# Side-chain replacements in a minibinder against a C-type lectin domain

The target is a C-type lectin domain-containing protein from *Periophthalmus magnuspinnatus*.

Target sequence: SQKFTYISLLFGAIVFKLSCLKRACVGLCLADDCCPDGWSHFGSRCFMFFRKPKTWIDAELSCIEIGGNLASIHSSDDNQFIQDTVLRLTGSHWRVWIGGHDGVEEGVWQWTDGSPFDFNHWNYGEPNNFRGEHCLVMNWGAHLWSDYRCTYRLPYMCSSRPVPKTRTRH

Starting binder: DSADKIHKILIKMLISIKQGKLTPKILKKFQEQFAKAVKDSDLDDEEIQEMIKAFNKLIKLYYKRQKERQ

All structures here are predicted, and each binding outcome is computed from them, not measured.

## Trial 1: K57E

Binder Lys57, in helix 3, rests against target Leu61. Does K57E leave predicted affinity intact?

Prediction: No, modelled affinity drops. Glu57 only grazes Leu61, and its negative charge probably suits the nearby target Asp58 and Glu65 poorly. The starting design remains the baseline, the best design so far.

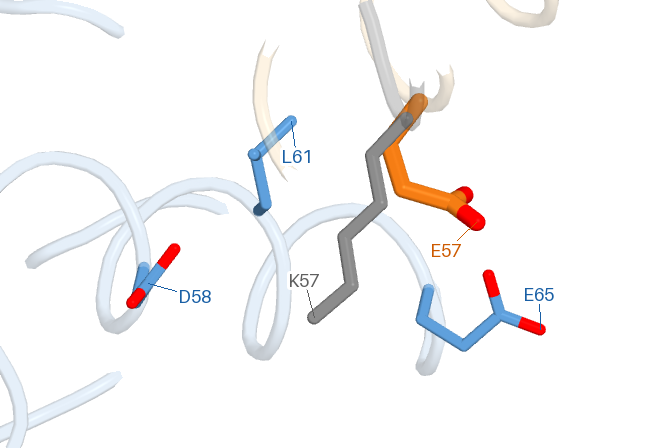
K57E, with the old side chain gray, the new one orange, and target Asp58, Leu61 and Glu65 blue. In every panel, a dashed line is a polar contact in that particular model; some don't hold up in repeat predictions, and the text doesn't count them.

## Trial 2: D1E/D4N

Binder Asp1, in the opening loop, and Asp4, in helix 1, both form salt bridges with target Arg149. Asp4 also touches target Gly132. Following D1E/D4N, how does predicted binding compare with the baseline?

Prediction: It is expected to be comparable, and the baseline stays. Both bridges disappear while Asn4 keeps the Gly132 contact, suggesting that these charge pairs are dispensable here.

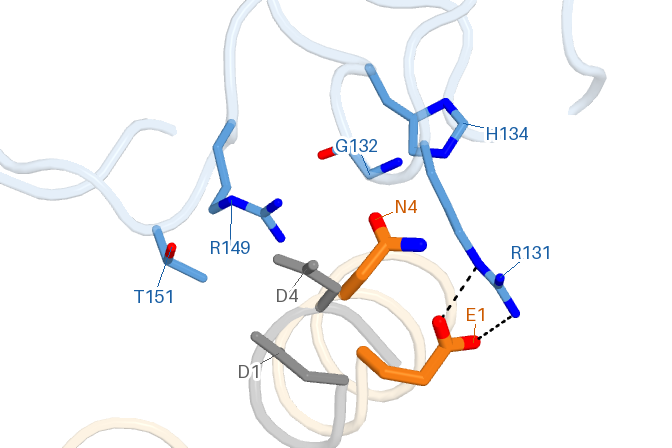
D1E/D4N beside target Gly132, Arg149 and Thr151.

## Trial 3: H7T/L58W

Binder His7, in helix 1, contacts target Ile57, Cys150 and Thr151, while binder Leu58, in helix 3, meets target Leu61. Would H7T/L58W change predicted binding?

Prediction: Yes, modelled binding is far weaker. The binder cannot be placed reliably, so no contacts explain the loss and neither replacement can be singled out.

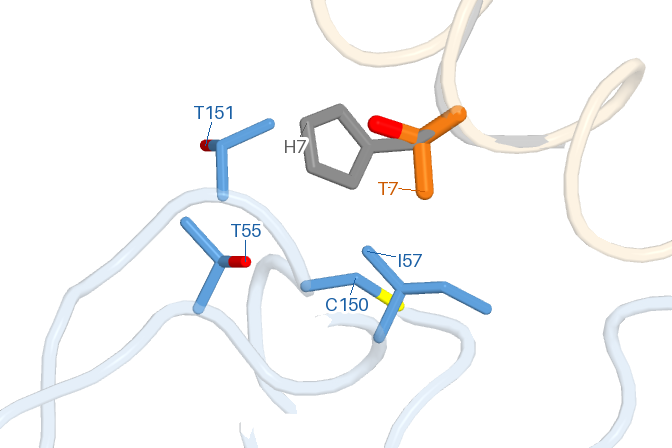
H7T laid onto the baseline pose, beside target Thr55, Ile57, Cys150 and Thr151.

## Trial 4: K12I

Binder Lys12, in helix 1, lies against target Val104. Does K12I preserve predicted affinity?

Prediction: Yes, computed affinity is essentially intact, and the baseline stays. Ile12 only brushes target Gly103 and Val104, so the lysine's packing seems to contribute little.

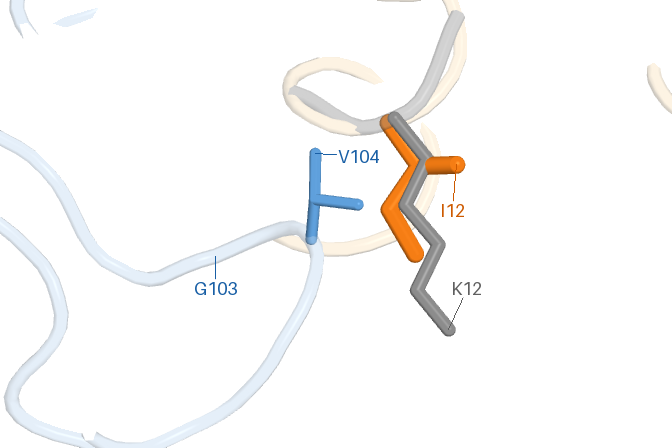
K12I beside target Gly103 and Val104.

## Trial 5: D4Y/K12W

Binder Asp4 contacts target Gly132 and Arg149, and binder Lys12 meets target Val104. After D4Y/K12W, how does predicted binding compare?

Prediction: It is expected to be far worse. Tyr4 trades the Arg149 bridge for packing and a hydrogen bond with target His134, while Trp12 keeps the Val104 contact. Losing that bridge is tolerated in trial 2, so aromatic bulk at one or both positions is the likelier problem.

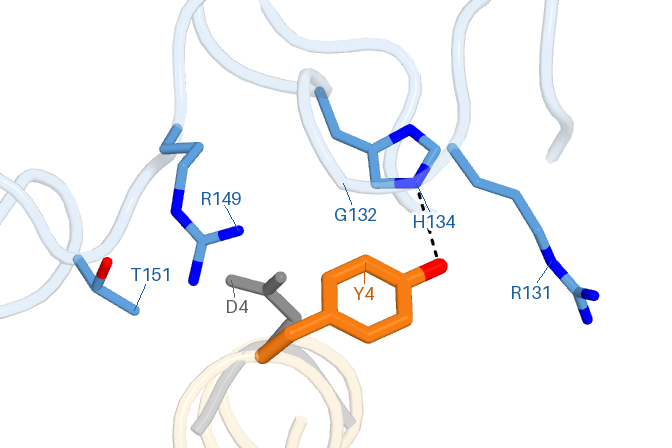
D4Y beside target Gly132, His134 and Arg149.

## Trial 6: I11W/K57P

Binder Ile11, in helix 1, nestles among target Trp56, His101, Gly103 and Cys150. Binder Lys57 touches target Leu61. Would I11W/K57P alter predicted binding?

Prediction: Yes, computed binding is much weaker, with no dependable placement of the binder. Tryptophan may overfill the site, and proline, lacking a backbone amide hydrogen, may disrupt helix 3.

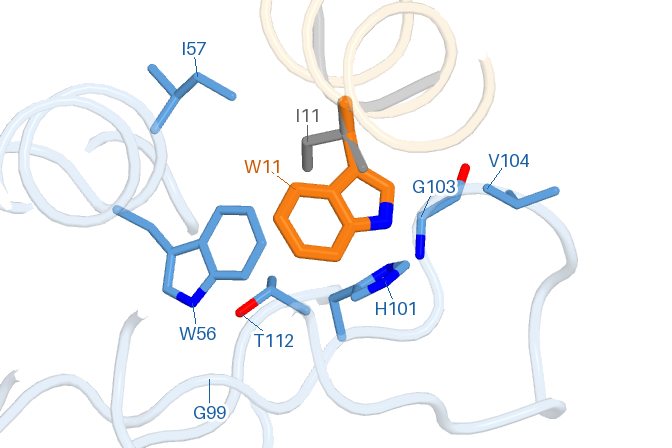
I11W laid onto the baseline pose, near target Trp56, His101 and Gly103.

## Trial 7: K12Q/Q19F

In binder helix 1, Lys12 contacts target Val104 and Gln19 skims target Gln110. Does K12Q/Q19F leave predicted affinity unchanged?

Prediction: No, modelled affinity increases, and both replacements enter the baseline. Gln12 hydrogen-bonds to the backbone of target Gly103, and Phe19 covers target Thr112, Asp113 and Gly114. These gains, whose shares cannot be separated here, apparently outweigh binder Lys18 losing its bridge to target Glu60 and its packing against Thr112.

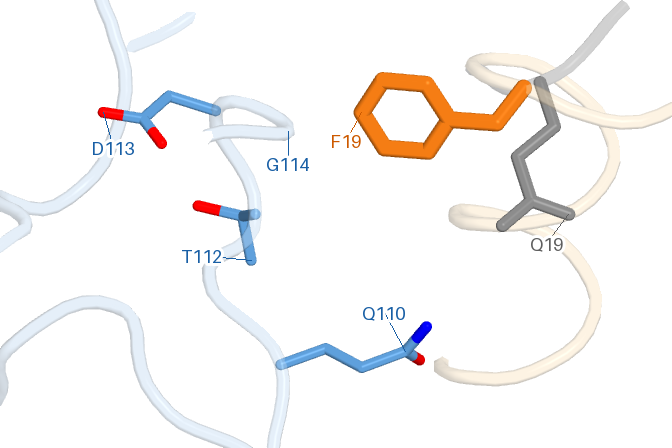
Q19F beside target Gln110, Thr112, Asp113 and Gly114.

## Trial 8: K8T/F19S

Binder Lys8, in helix 1, lightly touches target Gly103 and His134, while binder Phe19 covers the target's Thr112 loop. Following K8T/F19S, how does predicted binding compare?

Prediction: It is expected to be worse than the baseline. Thr8 keeps the same faint contacts, but Ser19 makes no lasting ones. The missing ring is the likely cause, even though binder Lys18 regains its bridge.

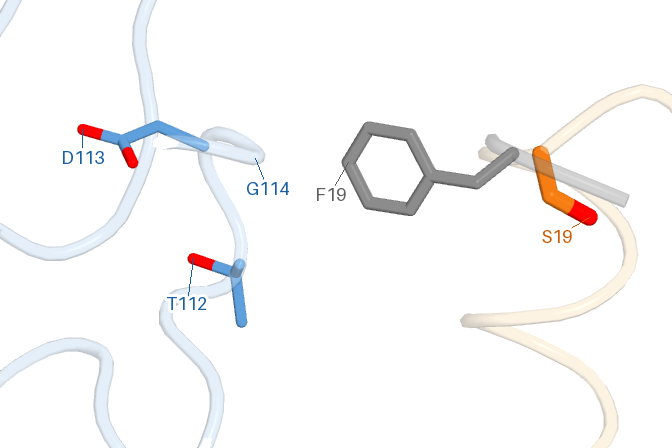
F19S beside target Thr112, Asp113 and Gly114.

## Trial 9: L10Y/I11P

In binder helix 1, Leu10 touches target Ile57 and Ile11 occupies the site around target Trp56. Would L10Y/I11P make any difference to predicted binding?

Prediction: Yes, modelled binding is far weaker. Tyr10 still meets Ile57, but Pro11 loses target Cys150, and contacts shift along the helix. Proline plausibly distorts it, though the tyrosine may also contribute.

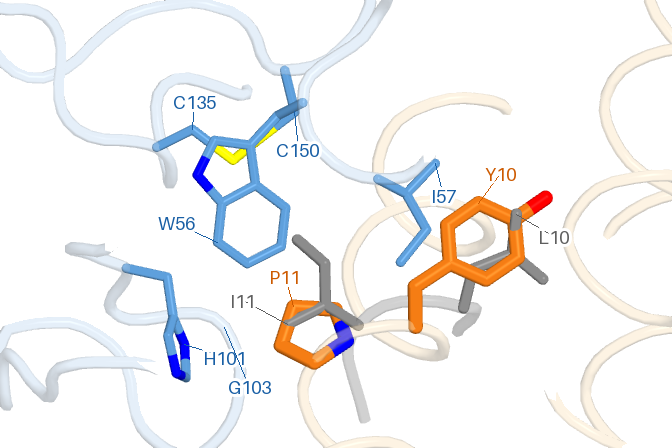
L10Y/I11P beside target Trp56, Ile57, His101 and Cys150.

## Trial 10: A3I/D4L

Early in binder helix 1, Ala3 grazes target Thr151 and Asp4 pairs with target Arg149. Does A3I/D4L leave predicted affinity intact?

Prediction: No, computed affinity drops sharply. Ile3 presses against Thr151, but Leu4 has no stable partner. Alongside trials 2 and 5, this suggests that position 4 prefers a small polar residue, although Ile3 could share the blame.

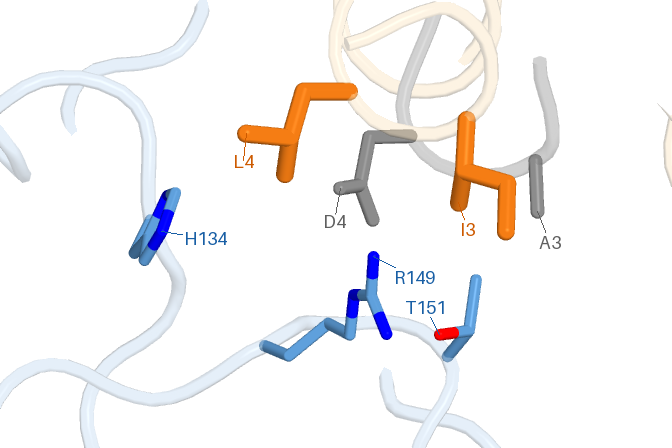
A3I/D4L beside target His134, Arg149 and Thr151.

## Trial 11: F19Q/L58T

Binder Phe19 lies on the target's Thr112 loop, and binder Leu58 on target Leu61. After F19Q/L58T, how does predicted binding compare?

Prediction: It is expected to be worse. Gln19 just reaches target Gln110, and Thr58 hardly meets Leu61. Reduced nonpolar packing at either position could account for this.

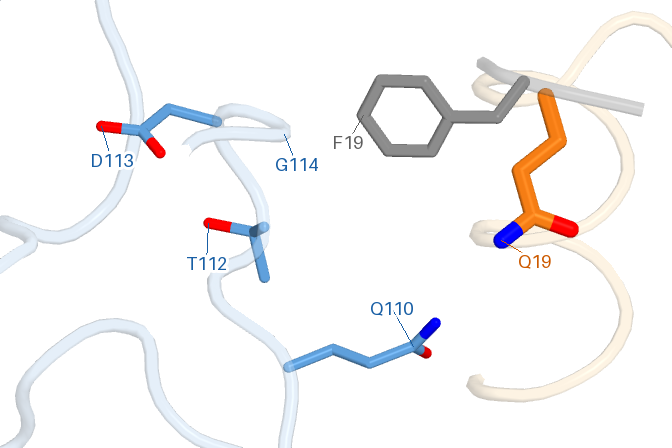
F19Q beside target Gln110, Thr112, Asp113 and Gly114.

## Trial 12: A54Y

Binder Ala54, in helix 3, makes glancing contact with target Ile57, Asp58 and Leu61. Would A54Y change predicted binding?

Prediction: Yes, modelled binding is stronger, and Tyr54 joins the baseline. It settles against Ile57 and Asp58 and hydrogen-bonds to target Thr55, probably filling space that alanine leaves empty. Elsewhere, binder Asp4 gains a hydrogen bond to target Thr151, while binder His7 and Ile11 lose some packing.

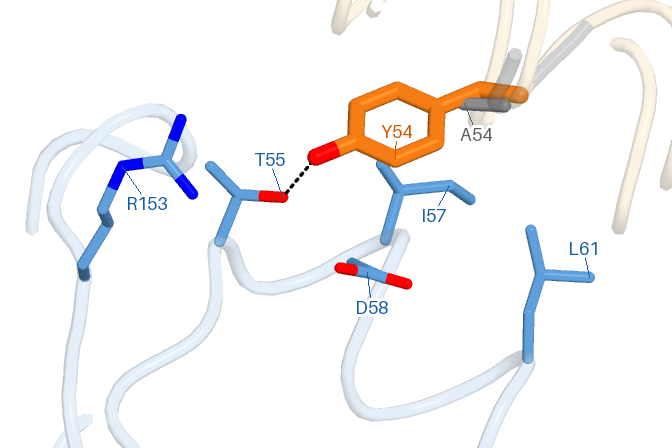
A54Y beside target Thr55, Ile57, Asp58 and Leu61.

## Trial 13: I11H/E50Q

Binder Ile11 contacts target Trp56, His101 and Cys150. Binder Glu50, in helix 3, forms a salt bridge with target Arg153. Does I11H/E50Q preserve predicted affinity?

Prediction: No, computed affinity falls steeply, and no trustworthy arrangement of the complex emerges. Burying a polar ring, removing the charge pair, or both may be responsible.

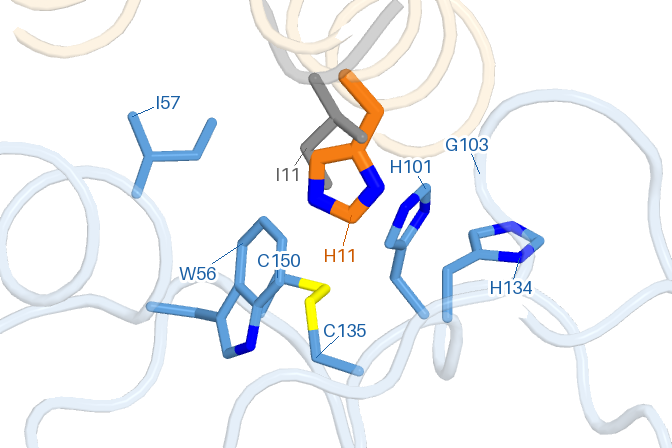
I11H with target Trp56, His101, Gly103 and Cys150.

## Trial 14: K8L/K57R

Binder Lys8 now rests on target His134. Binder Lys57 touches target Leu61 and forms salt bridges with target Asp58 and Glu65. Following K8L/K57R, how does predicted binding compare?

Prediction: It is expected to be better, and both replacements enter the baseline. Leu8 fits against target Gly103 and His134, while Arg57 keeps the lysine's contacts and adds a hydrogen bond to target Ser62. Leucine's nonpolar surface, arginine's extra hydrogen-bond donors, or both may explain the gain.

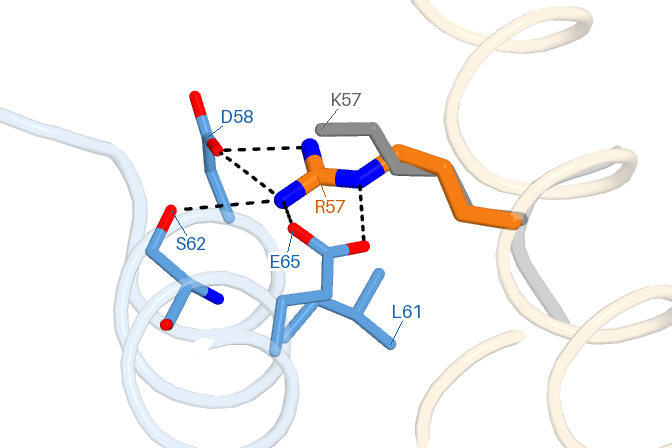
K57R beside target Asp58, Leu61, Ser62 and Glu65.

## Trial 15: H7A/Y54L

Binder His7 touches target Thr55 and Thr151, and binder Tyr54 contacts target Thr55, Ile57 and Asp58. Would H7A/Y54L alter predicted binding?

Prediction: No, modelled binding is essentially the same, and the baseline stays. Ala7 only skims Thr151, while Leu54 keeps the packing without the hydrogen bond. Filling space at position 54 therefore seems more important than the hydroxyl group.

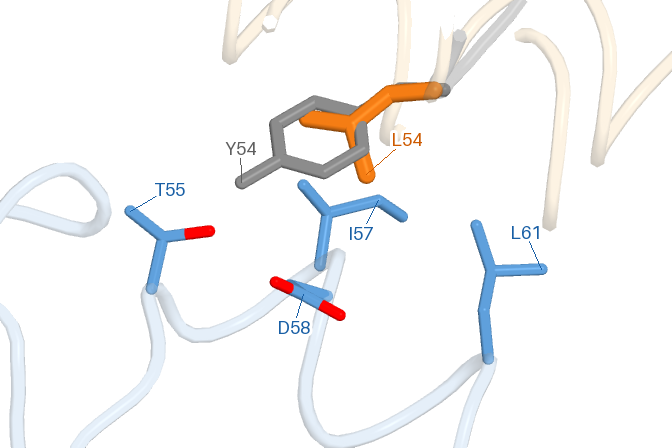
Y54L beside target Thr55, Ile57, Asp58 and Leu61.

## Trial 16: I11Y/K18T

Binder Ile11 sits against target Trp56, His101 and Cys150. Binder Lys18, in helix 1, pairs with target Glu60 and hydrogen-bonds to the backbone of target Thr112. Does I11Y/K18T leave predicted affinity intact?

Prediction: No, computed affinity drops greatly. Tyr11 gains contacts, including hydrogen bonds to target His101 and the backbone of target Gly103 and His134. However, Thr18 loses both lysine interactions, binder Leu8 loses its packing, and binder Gln12 its hydrogen bond. The ring may displace its neighbors, though its effect cannot be separated from that of K18T.

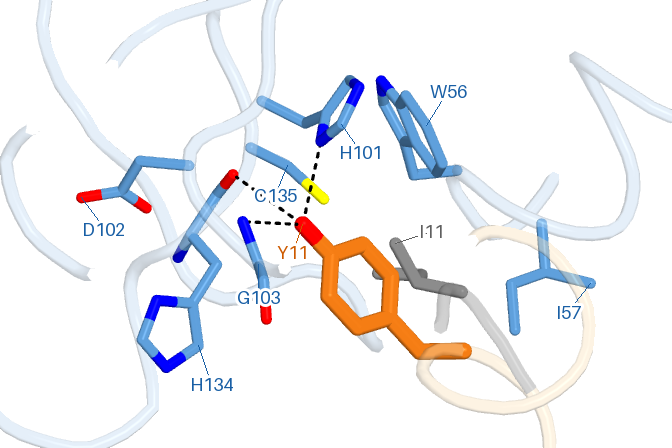
I11Y beside target Trp56, His101, Gly103 and His134.

## The final design

The best design comes from trial 14, carries K8L/K12Q/Q19F/A54Y/K57R, and is predicted to bind far better than the start.

Final binder: DSADKIHLILIQMLISIKFGKLTPKILKKFQEQFAKAVKDSDLDDEEIQEMIKYFNRLIKLYYKRQKERQ

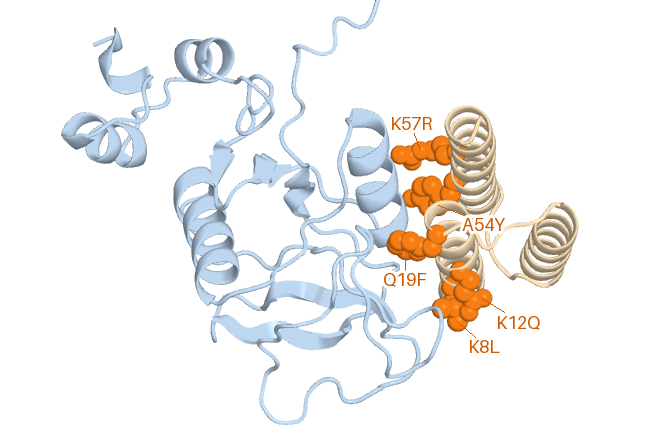
The final complex, with the target pale blue, the binder pale orange, and side chains that differ from the start as orange spheres.

## What this target wants

Along binder helix 1, the predictions favor aliphatic side chains: Ile11 against target Trp56, His101 and Cys150, flanked by binder Leu8, Leu14 and Ile15. They also favor an aromatic ring at position 19 over the target's Thr112 loop, and a small polar residue at position 4. Binder Gln12 and Lys18 supply hydrogen bonds to the target backbone.

Along helix 3, they favor a larger side chain than alanine at position 54, such as tyrosine or leucine, and a positive charge at position 57 facing target Asp58 and Glu65. Binder Leu58 and Leu61 cover target Leu61 and Ile64, respectively, and binder Glu50 pairs with target Arg153.

The predictions argue against glutamate at binder position 57. Less certainly, because these replacements come in pairs, they disfavor rings at position 11, bulky hydrophobic residues at position 4, polar residues at position 19, and proline within either helix.